# Mutating an antibody Fv against a bacterial stress responsive A/B barrel domain

The target, a bacterial stress responsive A/B barrel domain: MIKHVVAFRMDKKLSADEKTDAMNKMKSLLEALPPKIDELEAAEVGINFNPTDAAFDVVLTTTHLSKEALGTYAGHPEHLEVLAYIRSVISERIVVDYEVS

The starting Fv, with VH and VL each numbered sequentially: VH: EVQLVQSGAEVKKPGASVKVSCKASGYTDTNVFFSWVRQAPGQRLEWMGYIFLGYGYTKYNEKFTGRVTITRDTSASTAYMELSSLRSEDTAVYYCAREVLLSSYVEGFTMAYWGQGTLVTVSS VL: DIQMTQSPSSLSASVGDRVTITCRASQDVGNLLNWYQQKPGKAPKLLLYYSDKLESGVPSRFSGSGSGTDYTLTISSLQPEDFATYFCQQDYGYYSTFGGGTKVEIK

The predicted pose of the binder on its target:
């Protein structure tokens, strides 16, 4: 089992209302992916409630059966459509991939 | 093999606009990203923005926001870049590039396929 | 914006020399850094991606290293076809900035 964790910061050009709308849309689009992608077992999006200087705005956690499945998910057409939106509204990302038994 | 073919060289006067095309041949998938990058003589490459061919999502470099518009025609597998209010500093070779998601680490893009470049000359 | 600073801006070298080019980012880019080769009048060509991964068909004399803000491209034994301009590119945050380039010239 592989966990793929991505934290995002929203584009600073967005207003507070635009950021809220974008984060909700990201959550909706990402969490709708598992039934569309065989290599994606689960997807959970959390929106940060405690904004500090160190904080990111949104976290995605995905679950995959193997490193190979994670790679197939990354290039999947359904994922790329959602990624195209995300790419338009974020300014930073960081990633942690780890194994779970 | 993916090939990117750009429109021909252009000579423009200050204040005009230019529209450069980039056609992908040998492949018609609409789940692709195209970036536009320019290079003035002796200068670094400058990223101008990207478009997702399928849904038309765009992001622009702030330096060019307000003057650059990137569009597409999905049926022709073609991206376009239009730059308005041209000045002599806009004289450059304009490249399109197809970005590829790096499957080996899932979260990066690289510009793996490049068009031949389009020289745009802006002179009085 | 993330600024990319390359050094040196140019260098002169002979065939067989070891060449090292550096790229410094104004912030941590998480190894989301690519290297390109450009010959005069030609479009850029991808050499390395994700700091140290060779693109298909690129000779093994090219290698990359680094992390955080500091990255290097090394050519272990310079060949005649390697005289070109090299530049780095970051993709952190899904937008790109490029280094100023390093021109490798015949000594």
């Amino acid at each position: 089992m592989i966990k793929h964790v991505v934290a995002f910061r929203m584009d600073k050009k967005l207003s507070a209302d635009e950021k809220t709308d974008a984060m909700n849309k990201m959550k909706s689009l990402l969490e709708a992916l598992p039934p569309k992608i065989d290599e994606l077992e689960a997807a959970e999006v959390g929106i940060n409630f405690n904004p500090t200087d160190a904080a990111f705005d949104v976290v995605l956690t995905t679950t995959h059966l193997s490193k190979e499945a994670l790679g197939t998910y990354a290039g999947h057409p359904e994922h790329l459509e959602v990624l195209a939106y995300i790419r338009s509204v974020i300014s930073e990302r960081i990633v942690v991939d780890y194994e779970v038994s | 093999e993916v090939q990117l073919v750009q429109s021909g060289a252009e000579v423009k006067k200050p204040g005009a606009s230019v529209k450069v095309s980039c056609k992908a041949s040998g492949y018609t998938d609409t789940n692709v990203f195209f970036s536009w990058v320019r290079q003035a003589p002796g200068q670094r490459l400058e990223w101008m923005g990207y478009i997702f061919l399928g849904y038309g999502y765009t992001k622009y470099n702030e330096k060019f926001t307000g003057r650059v518009t990137i569009t597409r025609d999905t049926s022709a597998s073609t991206a376009y870049m239009e730059l308005s209010s041209l000045r002599s500093e806009d004289t450059a070779v304009y490249y399109c590039a197809r970005e590829v998601l790096l499957s080996s680490y899932v979260e990066g893009f690289t510009m793996a396929y490049w068009g031949q470049g389009t020289l745009v000359t802006v002179s009085s | 914006d993330i600024q990319m600073t390359q050094s040196p801006s140019s260098l002169s070298a002979s065939v067989g020399d070891r060449v090292t080019i550096t790229c410094r980012a104004s912030q941590d880019v998480g190894n989301l850094l690519n290297w390109y080769q450009q010959k005069p009048g030609k479009a850029p060509k991808l050499l390395l991606y994700y700091s140290d991964k060779l693109e298909s068909g690129v000779p093994s004399r090219f290698s990359g290293s680094g992390s955080g803000t500091d990255y290097t491209l090394t050519i272990s034994s310079l060949q005649p076809e390697d005289f070109a301009t090299y530049f780095c590119q970051q993709d952190y945050g899904y937008y790109s900035t490029f280094g100023g380039g390093t021109k490798v010239e015949i000594k």

All structures and binding effects here were predicted by computer rather than measured.

Trial 1. VH Y50E/F109D went up against the parent, here the starting Fv, and the predicted advantage lay heavily with the parent. VH Y50 and F109 had both rested against target R87, with Y50 also hydrogen bonding to the backbone of S88 and F109 touching L83. Acids might seem natural partners for an arginine, but the variant could not be placed reliably, which suggests that this helix needed the cover of at least one ring.

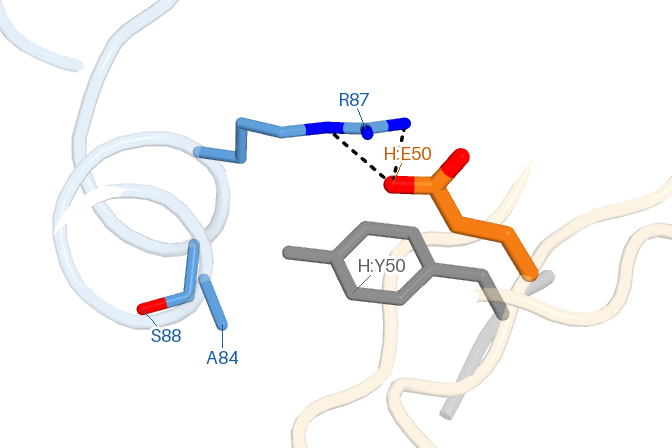
VH Y50E beside target A84, R87 and S88, with the old side chain in gray, the new one in orange and target residues in blue. These views use one predicted model apiece and draw its polar contacts as dashes; the text follows the consensus of the predictions, so the two can differ.

Trial 2. With VH N31K/VL Y94L, the predicted interface was worse than the parent's. VH K31 traded a contact with target P77 for a salt bridge to E81, while VH F52 lost its hold on that same glutamate. VL L94 kept target I90 and picked up S91, but gave up the tyrosine's contacts with R87 and R93. Those losses may have outweighed the new charge pair.

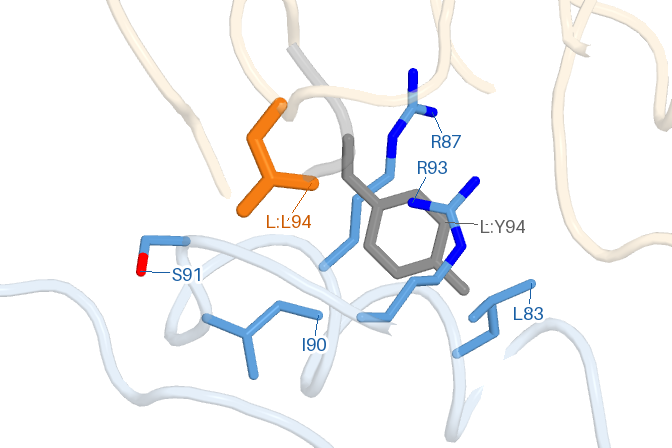
VL Y94L with target L83, R87, I90, S91 and R93.

Trial 3. The computed affinity of VH Y57D/L101P came out behind the parent's. VH Y57 had lain across target A84 and Y85, whereas the short aspartate reached only A84, a methyl group with nothing to offer a charge. VH P101 touched target L80 instead of A74, and proline may also have constrained CDR-H3.

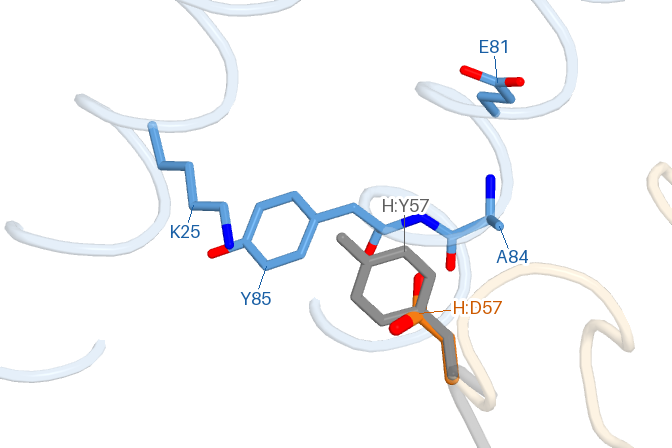
VH Y57D with target K25, E81, A84 and Y85.

Trial 4. The Fv bearing VH Y50K/VL D91Q was predicted to underperform the parent badly. No dependable binding mode emerged, so the new contacts were unknown. The lysine put a positive charge where a ring had met target R87, and the glutamine replaced a residue whose backbone bonded to target R93. Both charges had now fared poorly at VH 50, though each alongside another mutation.

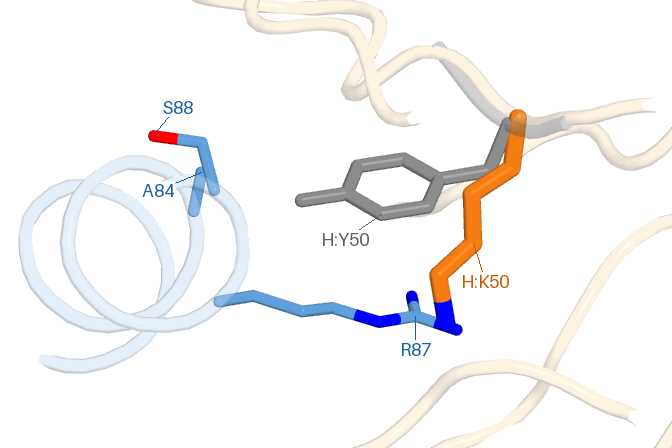
VH Y50K laid onto the parent's pose, near target A84, R87 and S88.

Trial 5. VL Y92F/G93S against the parent was a predicted tie, and the parent stayed. Without its hydroxyl, VL F92 lost the hydrogen bond to target E92, but it packed along E92, R93 and I94 and bonded to R93 through its backbone. VL S93, like the glycine, only grazed the target. Elsewhere, VH K59 gained a salt bridge to target D11 and VH L101 left A74, so gains and losses may have cancelled.

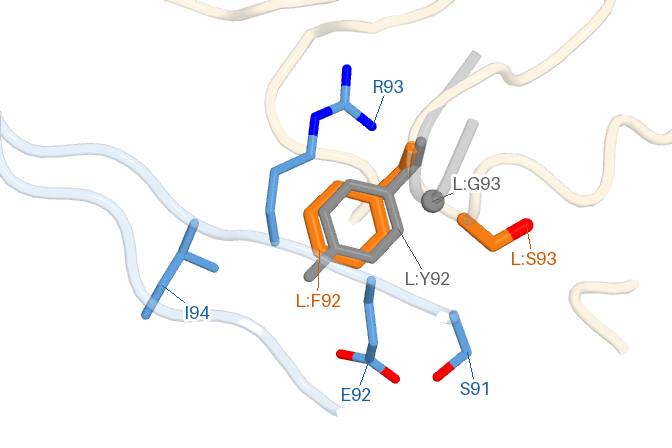
VL Y92F/G93S alongside target S91, E92, R93 and I94.

Trial 6. For VH F33Y/E107Q, the modelled interface was poorer than the parent's. VH Y33 kept its packing on target A84 and R87 and added hydrogen bonds to the backbone of L80 and A84. VH Q107 retained the backbone bond to target R93 and also bonded to H4. These added contacts did not explain the decline.

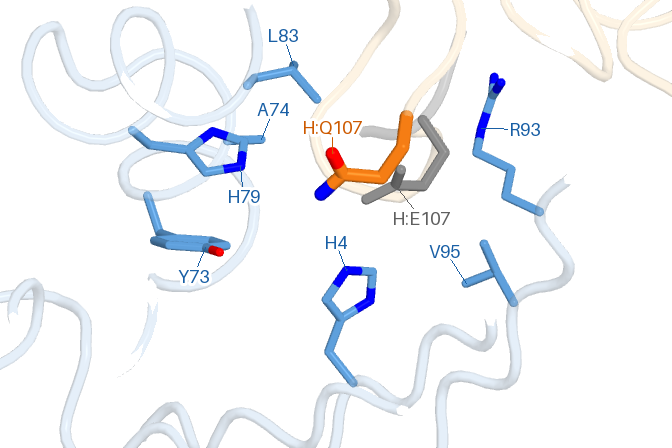
VH E107Q among target H4, Y73, A74, H79, L83, R93 and V95.

Trial 7. In predicted affinity, VH K59V/VL Y95S fell behind the parent. VH K59 had donated hydrogen bonds to the backbone of target R87 and I90, where the helix runs into a loop. Valine has no side-chain donor and merely leaned on S88, and the bond from VH Y50 to S88 disappeared too. Neither residue at VL 95 held a steady target contact, though the tyrosine may have supported its neighbours.

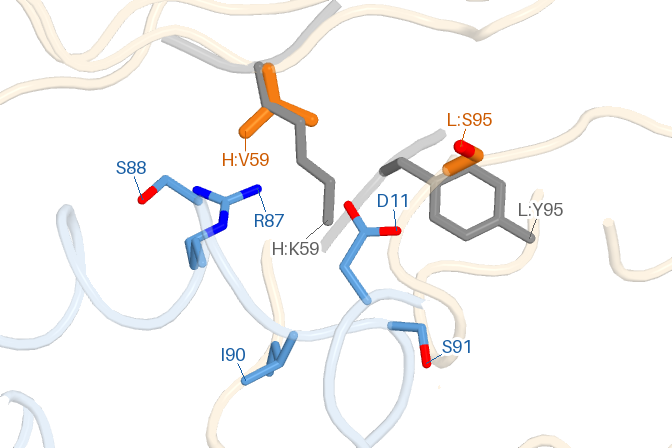
VH K59V/VL Y95S with target D11, R87, S88, I90 and S91.

Trial 8. The Fv carrying VH Y50Q/VL Y94E underperformed the parent in the prediction. VH Q50 hydrogen bonded to target R87 but lacked the ring's packing. VL E94 abandoned target R87, I90 and R93 for S91 and ended up near D11, where like charges would be expected to repel. VL Y92 also lost its grip on target E92.

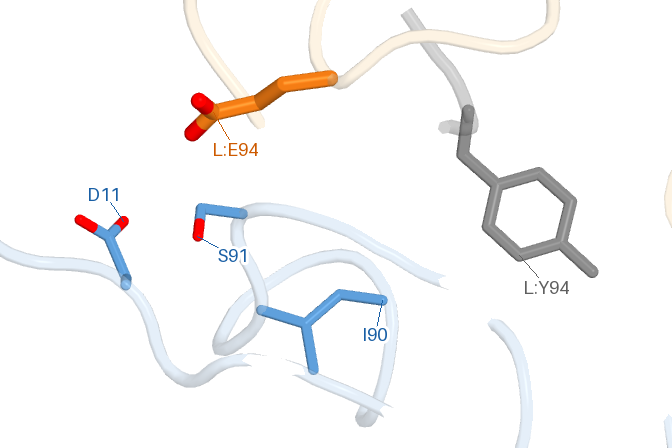
VL Y94E near target D11, I90 and S91, with the parent laid onto the new pose.

Trial 9. Comparing VH E107V/VL Y92E with the parent gave a computed draw, so neither mutation was kept. VH V107 preserved the backbone bond to target R93, which needs no particular side chain, and added packing on L83 and R93. VL E92 let go of target E92 and only brushed R93. The valine's packing, or a new salt bridge from VH K59 to target D11, may have compensated.

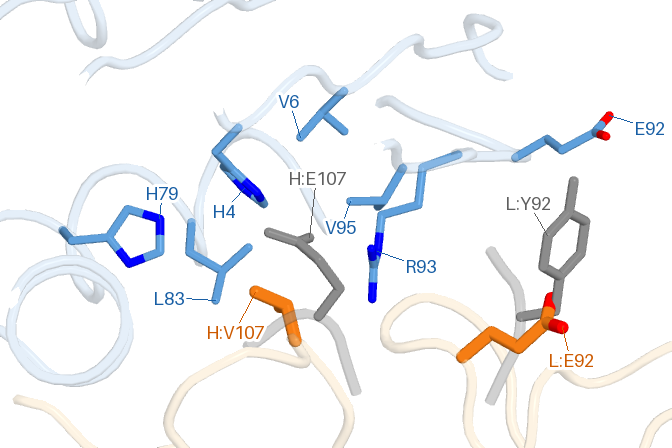
VH E107V/VL Y92E with target H4, V6, H79, L83, E92, R93 and V95.

Trial 10. VH F33L/K59E gave a predicted interface far worse than the parent's. The model found no convincing pose. Leucine removed the ring that had covered target A84 and R87, while glutamate replaced a hydrogen bond donor with a negative charge facing backbone carbonyls and nearby D11. That mismatch was a plausible cause, but the two mutations were not separated.

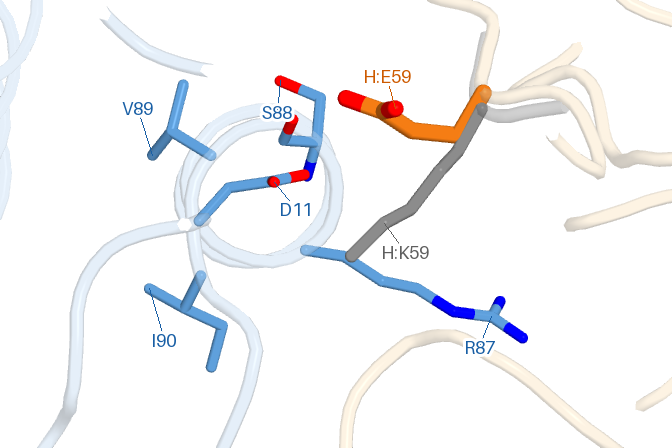
VH K59E laid onto the parent's pose, near target D11, R87, S88, V89 and I90.

Trial 11. The expected affinity of VH Y55R/VL L32Y came out ahead, and this variant became the parent. VH R55 turned the tyrosine's hydrogen bond with target E81 into a salt bridge. VL Y32 packed against target R93, which the leucine had hardly reached, and VL D91 gained salt bridges to R87 and R93. Better charge pairing and a ring against arginine could both have contributed.

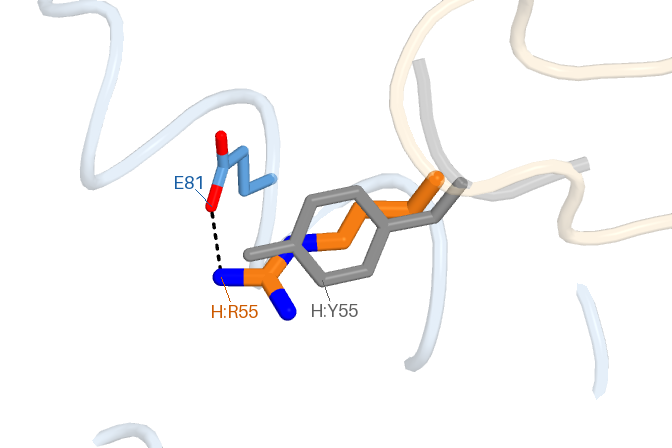
VH Y55R facing target E81.

Trial 12. The Fv with VH N31Y/VL Y92F was modelled as underperforming the new parent. VH Y31 packed on target P77 and E81, where the asparagine had only skimmed the surface. VL F92 lost the hydrogen bond to target E92 and, unlike in trial 5, gained nothing, since the parent's tyrosine already reached R93 and I94. The salt bridge from VL D91 to target R87 also went, and these polar losses may have decided the result.

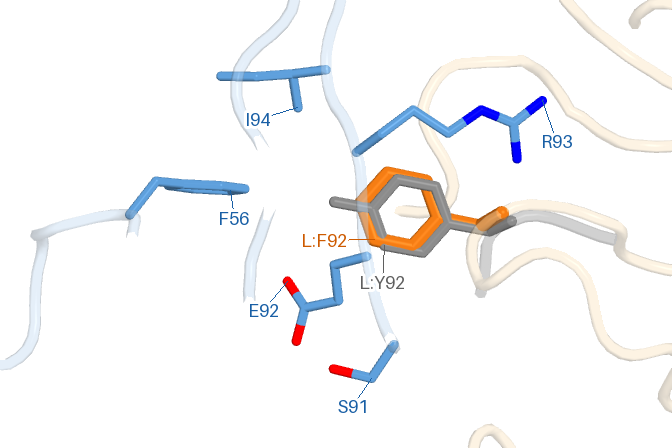
VL Y92F with target F56, S91, E92, R93 and I94.

Trial 13. VH E107L/VL Y94F versus the parent ended level in predicted binding, and the parent was retained. VH L107 exchanged a hydrogen bond to target H79 for packing on V6 and kept the backbone bond to R93. VL F94 lost target L83 but still covered R87, I90 and R93. Set beside the leucine and glutamate variants, this suggested that the ring at VL 94 mattered more than its hydroxyl.

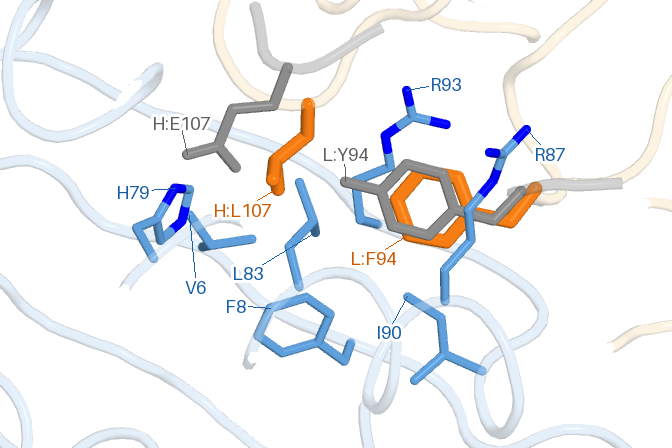
VH E107L/VL Y94F with target V6, F8, H79, L83, R87, I90 and R93.

Trial 14. With VH N31Y/F109W, the computed interface was better than the parent's, and both mutations were carried forward. This time VH Y31 settled on target L80 and A84 and hydrogen bonded to the L80 backbone. VH W109 stayed on target R87 but left L83, while VH S104 gained backbone partners in target A74 and G75. Some contacts were lost, including the backbone bond from VH E107 to target R93. Since N31Y had also appeared in the weaker variant of trial 12, its value may depend on the accompanying mutation.

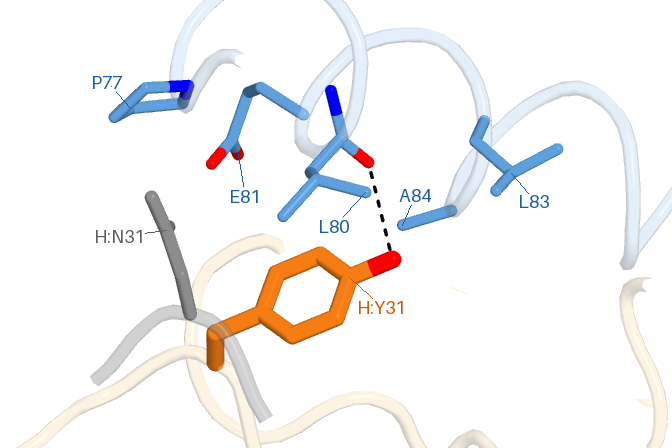
VH N31Y with target P77, L80, E81, L83 and A84.

Trial 15. The predicted affinity of VH V106T/E107L trailed the parent's. VH 106 made only glancing contact as either residue. VH E107, however, now formed a salt bridge with target R93, which leucine could not replace despite adding V6 packing and a backbone bond. That may be why a mutation tolerated in trial 13 looked costly here, although VH Y31 and S104 also lost hydrogen bonds.

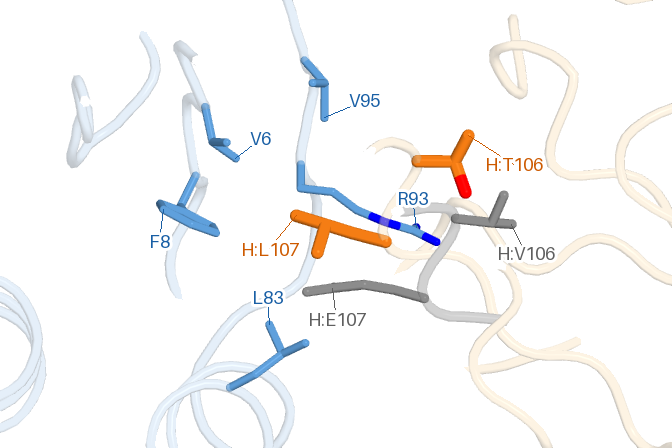
VH V106T/E107L with target V6, F8, L83, R93 and V95.

Trial 16. The Fv bearing VH S104L/W109F was predicted to perform far below the parent. The small serine had bonded to the backbone of target A74 and G75, whereas leucine, with no hydroxyl, scarcely met G71 and A74. VH F109 regained target L83, and VH Y31 slid back to P77 and E81, as in trial 12. This hinted that the tryptophan helped position Y31, though the serine's loss could also have caused the shift.

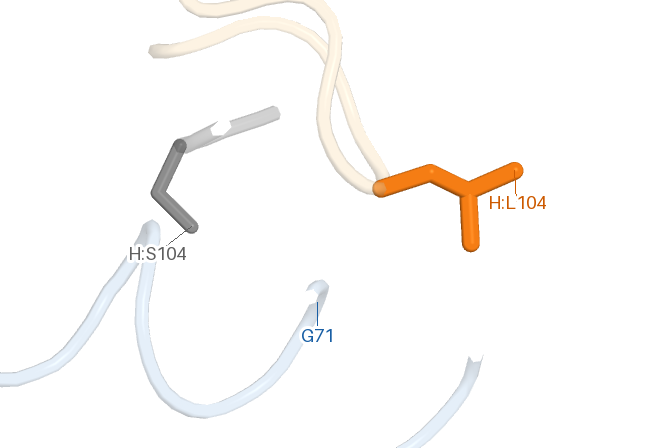
VH S104L near target G71, with the parent laid onto the new pose.

Trial 17. VH F33Y/VL G93S against the parent was another predicted tie, leaving the parent in place. VH Y33 packed on target A84 and R87 just as phenylalanine had, without the hydrogen bonds seen in trial 6. VL S93 again stayed at the fringe. Small gains around target S88 and L83 came with losses at A84, R87 and G75.

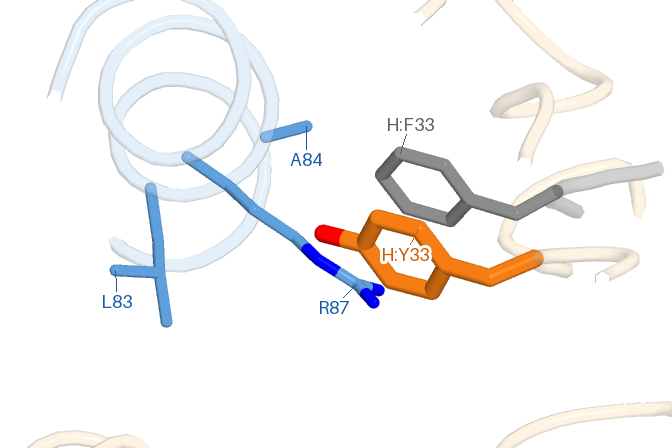
VH F33Y with target L83, A84 and R87.

The best design combined VH N31Y/Y55R/F109W with VL L32Y, from trials 11 and 14. It was predicted to bind far better than the starting Fv, with a confidently modelled interface.

Its sequence: VH: EVQLVQSGAEVKKPGASVKVSCKASGYTDTYVFFSWVRQAPGQRLEWMGYIFLGRGYTKYNEKFTGRVTITRDTSASTAYMELSSLRSEDTAVYYCAREVLLSSYVEGWTMAYWGQGTLVTVSS VL: DIQMTQSPSSLSASVGDRVTITCRASQDVGNYLNWYQQKPGKAPKLLLYYSDKLESGVPSRFSGSGSGTDYTLTISSLQPEDFATYFCQQDYGYYSTFGGGTKVEIK

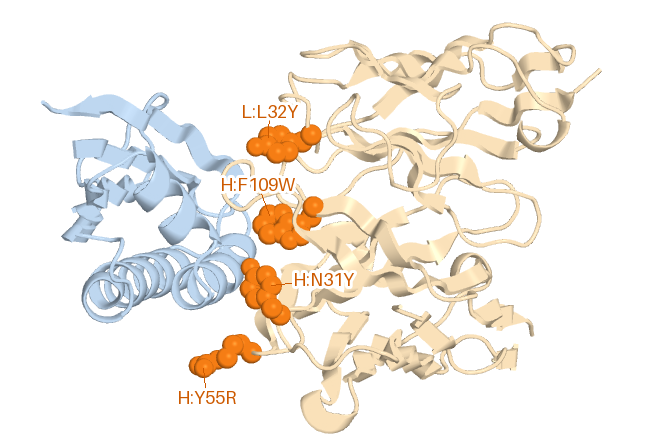
The final complex, with the target in pale blue, the Fv in pale orange and side chains that differ from the start as orange spheres.

For this target, the predictions favor aromatic cover over the helix from L80 to S88, with R87 at the centre. VH F33, Y50 and W109 and VL Y94 surrounded that arginine, and VH E99 paired with its charge. VH Y31, F52 and Y57 clustered on target A84 and its neighbours, while VL Y92 held target E92 on the adjacent strand.

Around that core, the models favor matched polar groups: lysine at VH 59 for target D11 and the backbone of R87 and I90, and glutamate at VH 107 for target R93. A small hydrogen bond donor at VH 104 suited target A74 and G75, beside VH Y105 packing on L70, G71 and A74. VH R55 and VL Y32 arrived with a predicted gain, but neither was among the final model's main contacts.

The predictions argue against replacing the rings at VH 33, 50, 57 and 109 or VL 94 with nonaromatic residues, placing acids near target D11, or putting leucine at VH 104. Every trial changed two residues, so these preferences are inferences rather than isolated effects.